Mutating a minibinder against a bacterial tRNA methyltransferase

The target is a bacterial tRNA (cytidine(34)-2'-O)-methyltransferase.

Target sequence: MSHIAQEKTLKIALYQPDIPQNLGAMMRLCACMGASLDIIEPCGFLWDARKIRQSAMDYYDKITITRHNSWNDFIDLYQGKHRIILMSTKTETPYADFKFQQDDILLAGRESAGVPENVHESVNNRICIPMKHGLRSLNIVNATSMILGEAIRQTEWTT

Starting binder, 65 residues: DFKEDLKQVIKYFENDIKSFEKVIEKYVKNGGKGDKKFIKQVKRVIDSAKRTLKVLERVLEEHLQ

In silico complex, binder last:
Amino acid sequence: MSHIAQEKTLKIALYQPDIPQNLGAMMRLCACMGASLDIIEPCGFLWDARKIRQSAMDYYDKITITRHNSWNDFIDLYQGKHRIILMSTKTETPYADFKFQQDDILLAGRESAGVPENVHESVNNRICIPMKHGLRSLNIVNATSMILGEAIRQTEWTT
Amino acid sequence: DFKEDLKQVIKYFENDIKSFEKVIEKYVKNGGKGDKKFIKQVKRVIDSAKRTLKVLERVLEEHLQ
């Protein structure tokens, strides 16, 4: 069997994920919607990371999971090749107004702390879900699912 | 199991849509008249999520054959 070149696809990247249940839910999301998953280490959970790695083995054949030792390793691999789009509450560009491209990388920050300022400043594209009073309880997995769904609708479901 | 995972993802979208619809109801009833831009943006989010949900439901139905 010859090796088949991996097709370009949308990517979800998680910056130093700190809630193990959310990592599992992101794997499920990527498997169902046909995205790859990049993990930018270190993770914010301790021995529970081993349990999550065991669960990730269930998805290994269903999605591409790529782990990066650091933010710098992630940037070195993808900068200049892919757009990196930060999902941030610190911007006013609603995701429904954003024009996605087929091999974009959707970057999610930590649930508890988002991304550091240097990370926020180093990306050129930022989007949000419009939020005001009473909606700030939307967790990162639900926010990511909505944004990913729109990105796929624009890029892959346009048949 | 792909089928069960897909049902769970569909539930994410159903819950999100309901949550945003409640936001619109509350905002309109409680004097959110001056923030029409926000309401328009939330309606676009609901529309986007509903389009995604329809596709996922179709995939689930085809998978159940």
């Amino acid at each position: 069997m010859s090796h088949i070149a991996q097709e370009k696809t949308l990517k979800i990247a998680l910056y130093q994920p700190d809630i193990p249940q959310n990592l599992g839910a992101m794997m499920r999301l990527c498997a169902c919607m046909g995205a790859s998953l990049d993990i930018i280490e270190p993770c914010g959970f301790l021995w529970d990371a081993r349990k999550i790695r065991q669960s990730a083995m269930d998805y290994y054949d269903k999605i591409t999971i790529t782990r990066h030792n650091s933010w710098n390793d992630f940037i070195d691999l993808y900068q200049g090749k892919h757009r990196i789009i930060l999902m941030s509450t610190k911007t006013e560009t609603p995701y429904a107004d954003f024009k996605f491209q087929q091999d974009d990388i959707l970057l999610a920050g930590r649930e508890s702390a988002g991304v550091p300022e240097n990370v926020h400043e180093s990306v050129n594209n930022r989007i949000c879900i419009p939020m005001k009073h009473g909606l700030r309880s939307l967790n990162i997995v639900n926010a990511t699912s909505m944004i990913l769904g729109e990105a796929i609708r624009q890029t892959e479901w346009t048949t | 199991d792909f089928k069960e995972d897909l049902k769970q993802v569909i539930k994410y979208f159903e819950n999100d849509i309901k949550s945003f619809e409640k936001v619109i109801e509350k905002y309109v009833k409680n004097g959110g008249k001056g923030d029409k831009k926000f309401i328009k943006q939330v309606k676009r989010v609901i529309d986007s999520a509903k389009r995604t949900l329809k596709v996922l439901e179709r995939v689930l139905e085809e998978h159940l054959q």

All structures and binding outcomes described here are computed, not measured.

The first trial combines V9I and F13Y, which are predicted to make a better binder than the starting design. On the binder's first helix, Ile9 keeps valine's hydrophobic contacts with the target's Leu29 and Cys32 but loses Arg28. Tyr13 gives up phenylalanine's contacts with target Met33 and Met146, stays against Ser145 and gains a hydrogen bond to its backbone. That bond may anchor the ring, though either mutation could account for the gain. Both carry forward into the current lead.

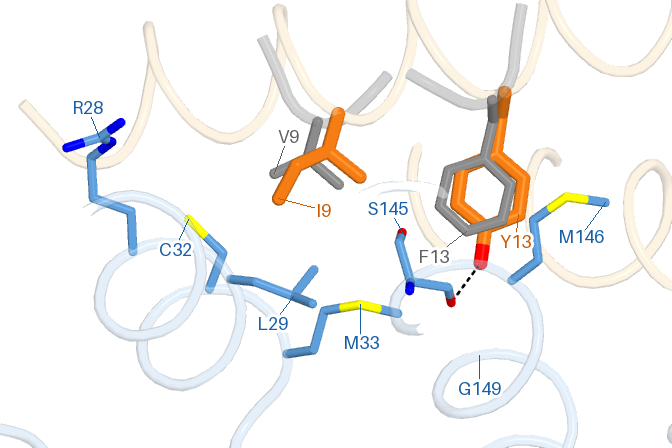
F13Y and V9I near target Leu29, Cys32, Met33 and Ser145, with old side chains gray, new ones orange and target residues blue. Each close-up shows one of several predicted models, with close polar atoms joined by dashes; the description keeps to bonds found in a majority of the models.

With F2L, I9V, F20A and F38G, predicted binding deteriorates sharply relative to the current lead, and no reliable complex emerges. All four shrink hydrophobic side chains of the binder. Phe2 and Ile9 had covered the target's Cys32, Phe20 its Ile129 and Met146, and Phe38 its loop at Pro130 to Leu135. Stripping so much nonpolar surface probably removes too much of the interface.

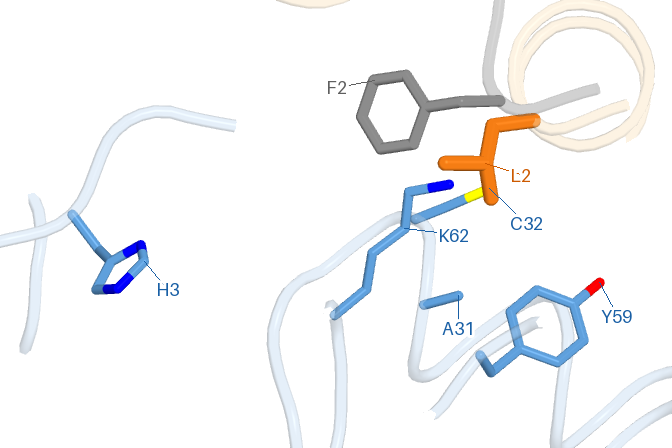
F2L beside target Ala31, Cys32 and Tyr59.

The variant carrying L6Q, D35E, S48W and R51E is also expected to bind far worse, with no dependable placement on the target. In the current lead, Leu6 grazes target Cys32, Asp35 forms a salt bridge with Lys132, Ser48 hydrogen-bonds to Glu150, and Arg51 lies against Arg153. Tryptophan may be too large for the serine's polar niche, but the four effects cannot be separated.

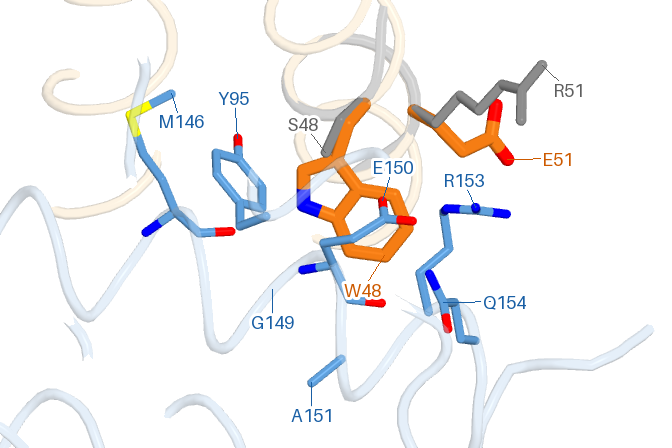
S48W and R51E near target Tyr95, Glu150 and Arg153, with the variant laid onto the earlier design's pose.

Together, D5E, D16V, F20L and K37E make the binder far inferior to the current lead in the prediction, and its position is again uncertain. Binder Asp5 had hydrogen-bonded to target Tyr59, and Asp16 to Asn142. Glutamate lengthens the first side chain, while valine cannot make the second bond. Leucine also removes the ring beside target Ile129 and Met146, and Glu37 reverses a charge near target Glu92. Any of these could contribute.

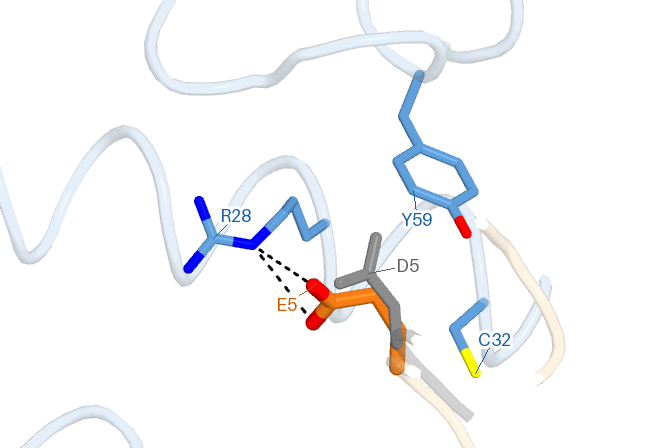
D5E beside target Arg28, Cys32 and Tyr59.

The D1S and Y12Q variant shows improved predicted binding. The binder's Ser1 only brushes target Tyr59, as the aspartate did. Gln12 settles against target Asn142, which the tyrosine hardly reached, although binder Asp16 loses its hydrogen bond to that residue. A flexible amide may suit this polar spot better than a ring. Both mutations join the current lead.

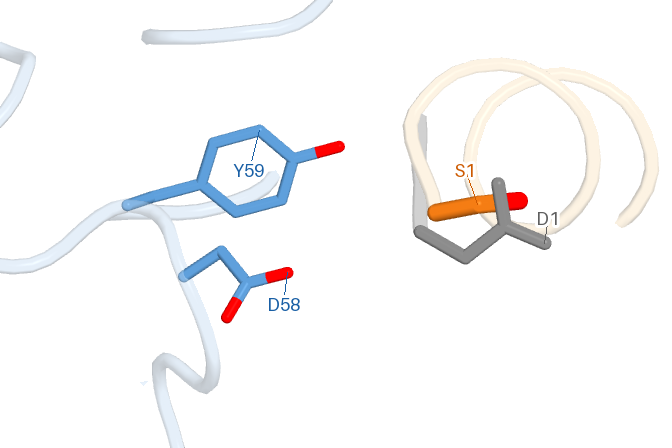
D1S beside target Asp58 and Tyr59.

With E4R and R51E, the binder is predicted to hold the target about as well as the current lead does. Arg4 grazes target Met57, where the glutamate had no steady partner. On the second helix, Arg51 had pressed against the like-charged target Arg153, so a glutamate might seem a natural fit, but Glu51 makes only slight contact and no salt bridge. Neither mutation is kept.

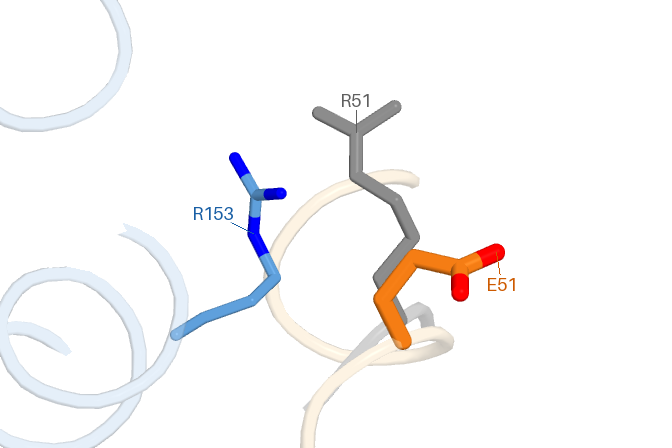
R51E beside target Arg153.

Pairing E4R with S19D leaves predicted binding essentially unchanged. Position 4 has no steady target contact before or after. Asp19 forms a salt bridge with target Arg136, where the serine had no partner, and binder Asp16 regains its hydrogen bond to Asn142. These polar gains may only repay the cost of displacing water. The current lead stands.

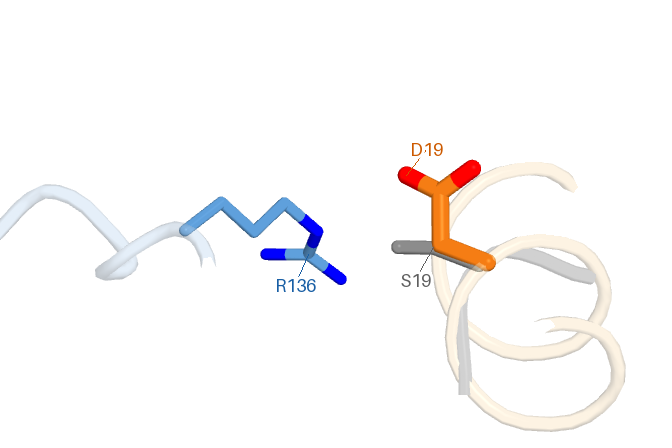
S19D beside target Arg136.

For S19G with Y27F, computed binding again stays about level. Neither serine nor glycine at binder position 19 engages the target. Phe27 keeps the tyrosine's contact with target Lys132 and adds Leu135, which suggests that the hydroxyl is dispensable and the extra contact worth little. The pair is not carried forward.

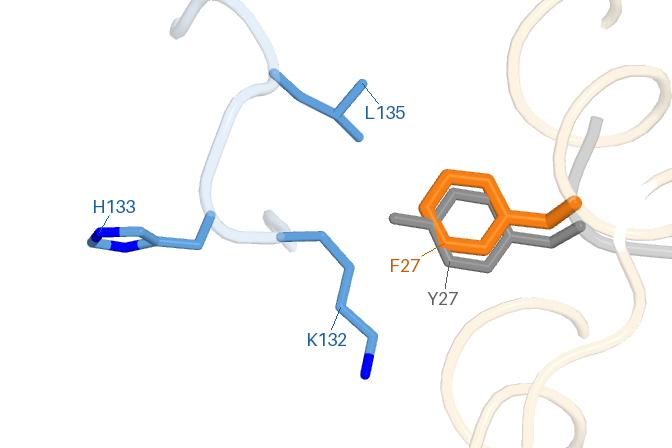
Y27F beside target Lys132, His133 and Leu135.

The Q12T and Y13L variant is predicted to bind worse than the current lead. Thr12 still meets target Asn142, as the glutamine did. Leu13, however, only skims target Met146, losing the tyrosine's contacts with Met33 and Ser145 and its backbone hydrogen bond. Binder Leu56 also leaves Met33. Position 13 is the likelier cause, since leucine has neither the reach nor the hydroxyl of tyrosine.

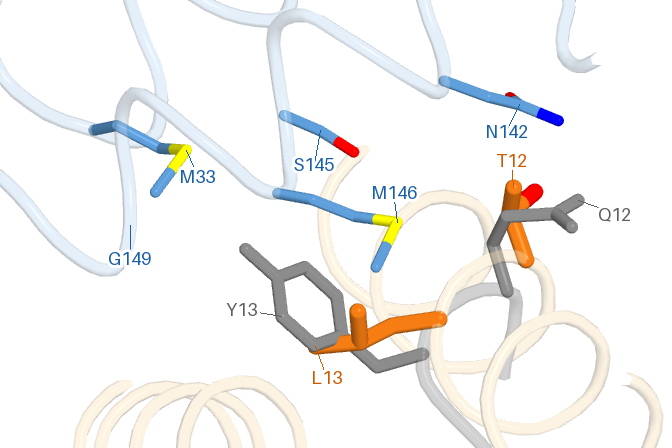
Y13L and Q12T near target Met33, Asn142, Ser145 and Met146.

Combining F2L and T52I yields a binder modelled as inferior to the current lead. Leu2 retains phenylalanine's contacts with target Cys32 and Tyr59 and adds Ala31. Ile52 extends threonine's contact with target Gly149 to Glu150 and Trp157. Elsewhere, binder Ser48 loses a hydrogen bond to target Tyr95, and Leu56 loses Met33. Extra bulk over Gly149 may shift the second helix, but the contacts do not settle the cause.

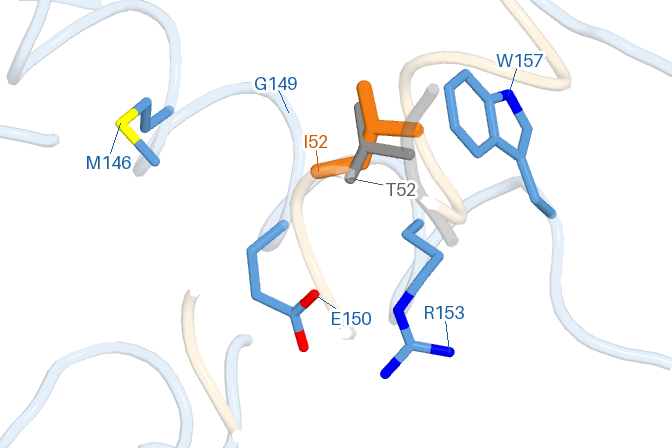
T52I among target Gly149, Glu150, Arg153 and Trp157.

The F2L and F38L variant shows reduced predicted binding. Leu2 touches target Ala31 and Cys32, but the backbone hydrogen bond to Tyr59 is gone. Binder Phe38 had spread across target Pro130, Met131, Lys132 and Leu135, whereas Leu38 reaches only Lys132. A broad ring seems better suited to this loop, although F2L, shared with the previous trial, may also be costly.

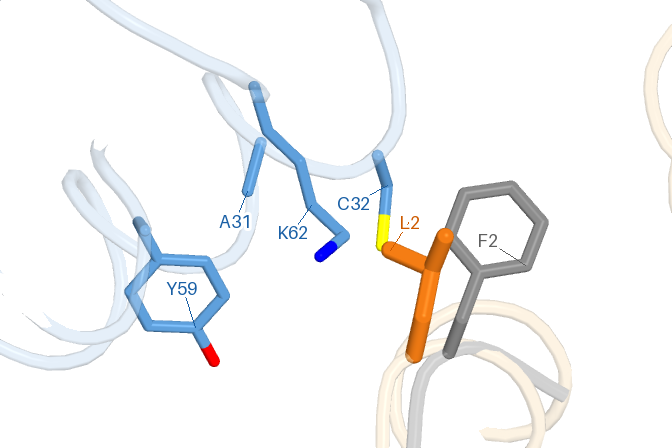
F2L near target Ala31, Cys32 and Tyr59.

With Y27A and V59M, the binder is expected to hold the target much as the current lead does. Ala27 loses the tyrosine's contact with target Lys132, while binder Met59 grazes target Cys32 and Trp157, which the valine did not reach. Both positions appear peripheral, unless small effects cancel. Neither mutation is retained.

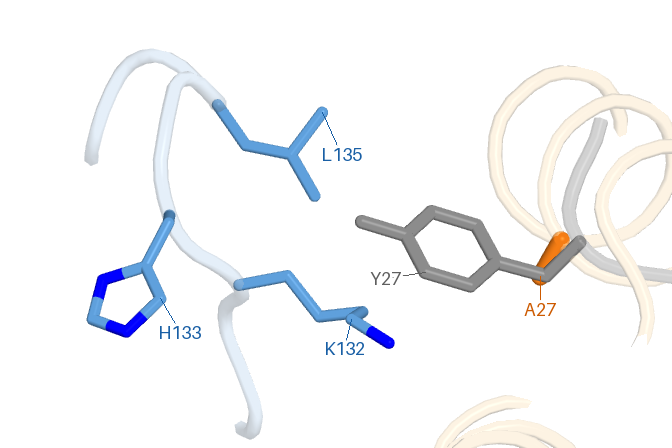
Y27A near target Lys132, His133 and Leu135.

The set E4R, D16N, V45T and A49L is predicted to make a better binder. Position 4 remains clear of the target. Asn16 hydrogen-bonds to target Asn142, which the aspartate only brushed in the current lead. Thr45 keeps valine's contact with target Tyr95 but loses Pro130, and Leu49 rests firmly on Met146, which alanine scarcely reached. A neutral hydrogen-bond partner and fuller cover of the methionine are plausible contributors, though neither is isolated. All four carry forward.

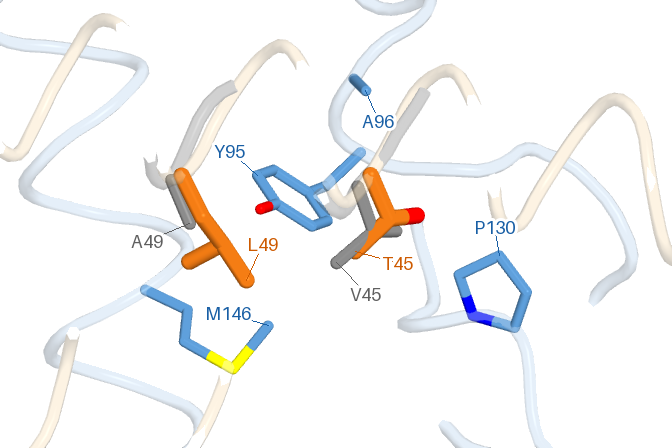
V45T and A49L near target Tyr95, Pro130 and Met146.

With F2D, F38W, R44W and S48R, predicted binding deteriorates greatly, and the binder adopts a different pose. Lost are Phe2's contact with target Cys32, Phe38's hold on the Pro130 loop, Arg44's salt bridge with Asp97, and Ser48's hydrogen bonds to Tyr95 and Glu150. Asp2 has no steady partner. Trp38 now meets target Leu46, Trp44 meets Gln16 and Pro42, and Arg48 pairs with Asp18 while sitting near the like-charged Arg110. The added bulk and charge probably do not fit the original site.

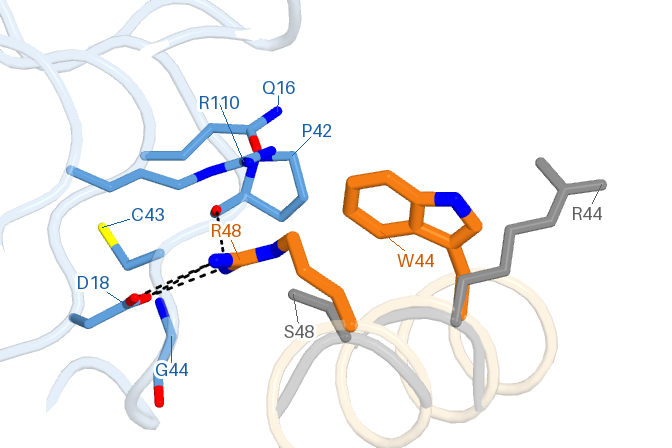
S48R and R44W near target Gln16, Asp18, Pro42 and Arg110, with the old binder laid onto the new pose.

The variant with L6F, V23I, D35E and L49K is computed to bind far worse, and no trustworthy complex forms. Three mutations enlarge binder side chains that lay near target Cys32, Leu135 and Lys132, respectively. The fourth puts a charge where Leu49 covered target Met146. Burying a lysine is a likely penalty, though it is not tested alone.

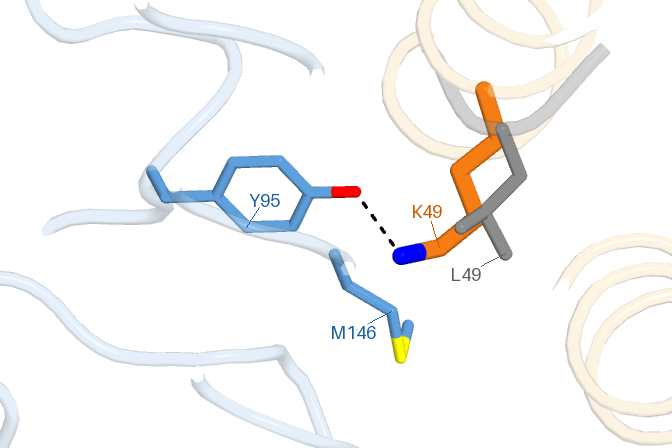
L49K beside target Tyr95 and Met146.

Together, I9S and N16Q make a binder predicted to be far inferior to the current lead. The small, polar Ser9 loses isoleucine's contacts with target Leu29 and Cys32. The longer Gln16 lies against target Met146 and gives up asparagine's hydrogen bond to Asn142. Binder Ser1 and Asp5 also lose target Tyr59, and Gln12 loses Asn142, suggesting that this stretch of the first helix has loosened.

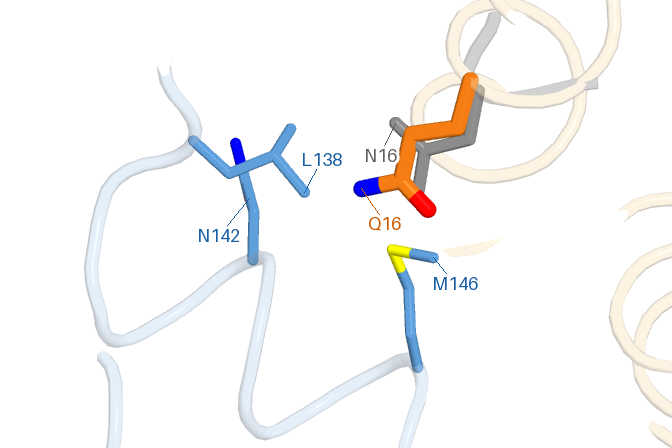
N16Q near target Leu138, Asn142 and Met146.

The S1W, F2I, Y13L and T52H variant shows greatly reduced predicted binding and cannot be placed reliably. Binder Ser1 and Phe2 had made backbone hydrogen bonds to target Tyr59, with the ring covering Cys32. Y13L again removes the hydroxyl that bonds to target Ser145, and histidine may be too large where Thr52 met Gly149. The cost cannot be assigned to one mutation.

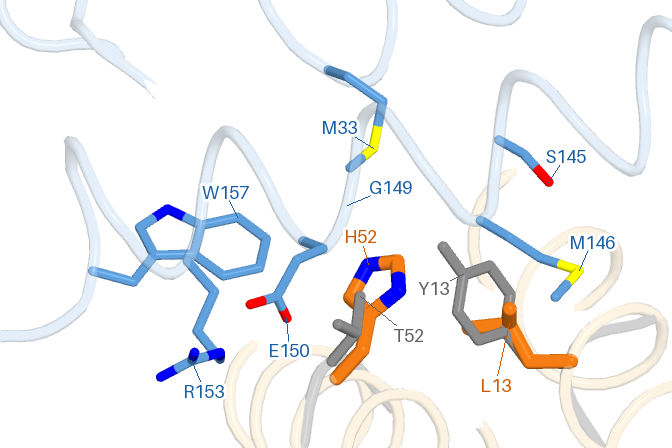
T52H and Y13L near target Met33, Ser145, Gly149 and Trp157.

The best design overall carries D1S, E4R, V9I, Y12Q, F13Y, D16N, V45T and A49L. It is predicted to bind far better than the starting design, with a confidently modelled interface.

Final sequence: SFKRDLKQIIKQYENNIKSFEKVIEKYVKNGGKGDKKFIKQVKRTIDSLKRTLKVLERVLEEHLQ

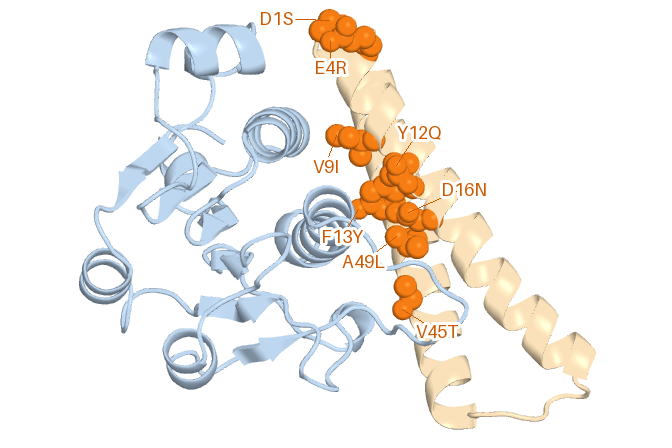
The final complex, with the target pale blue, the binder pale orange and the side chains that differ from the start as orange spheres.

The predictions favor a binder that covers this target's hydrophobic patches with well-sized side chains, though mutations were always tested in groups, so individual preferences are inferences. Binder Phe2 and Ile9 cover the target's Leu29 and Cys32 patch, Phe20 and Leu49 share Met146, and Phe38 spans Pro130 to Lys132. Position 13 appears to want tyrosine, which both touches target Met33 and hydrogen-bonds to the Ser145 backbone.

Around these, the favored polar residues are neutral amides at binder positions 12 and 16, facing target Asn142, and small hydroxyl-bearing residues at 48 and 52, beside Glu150 and Gly149. Binder Asp5 bonds to target Tyr59, while Asp35 and Arg44 pair with Lys132 and Asp97. Binder positions 4, 19, 27, 51 and 59 look tolerant, and added contacts there bring no clear predicted gain.

The predictions argue against shrinking the aromatic side chains at binder positions 2, 13, 20 and 38, putting polar or charged residues at 9 or 49, and adding bulk at 48 or 52.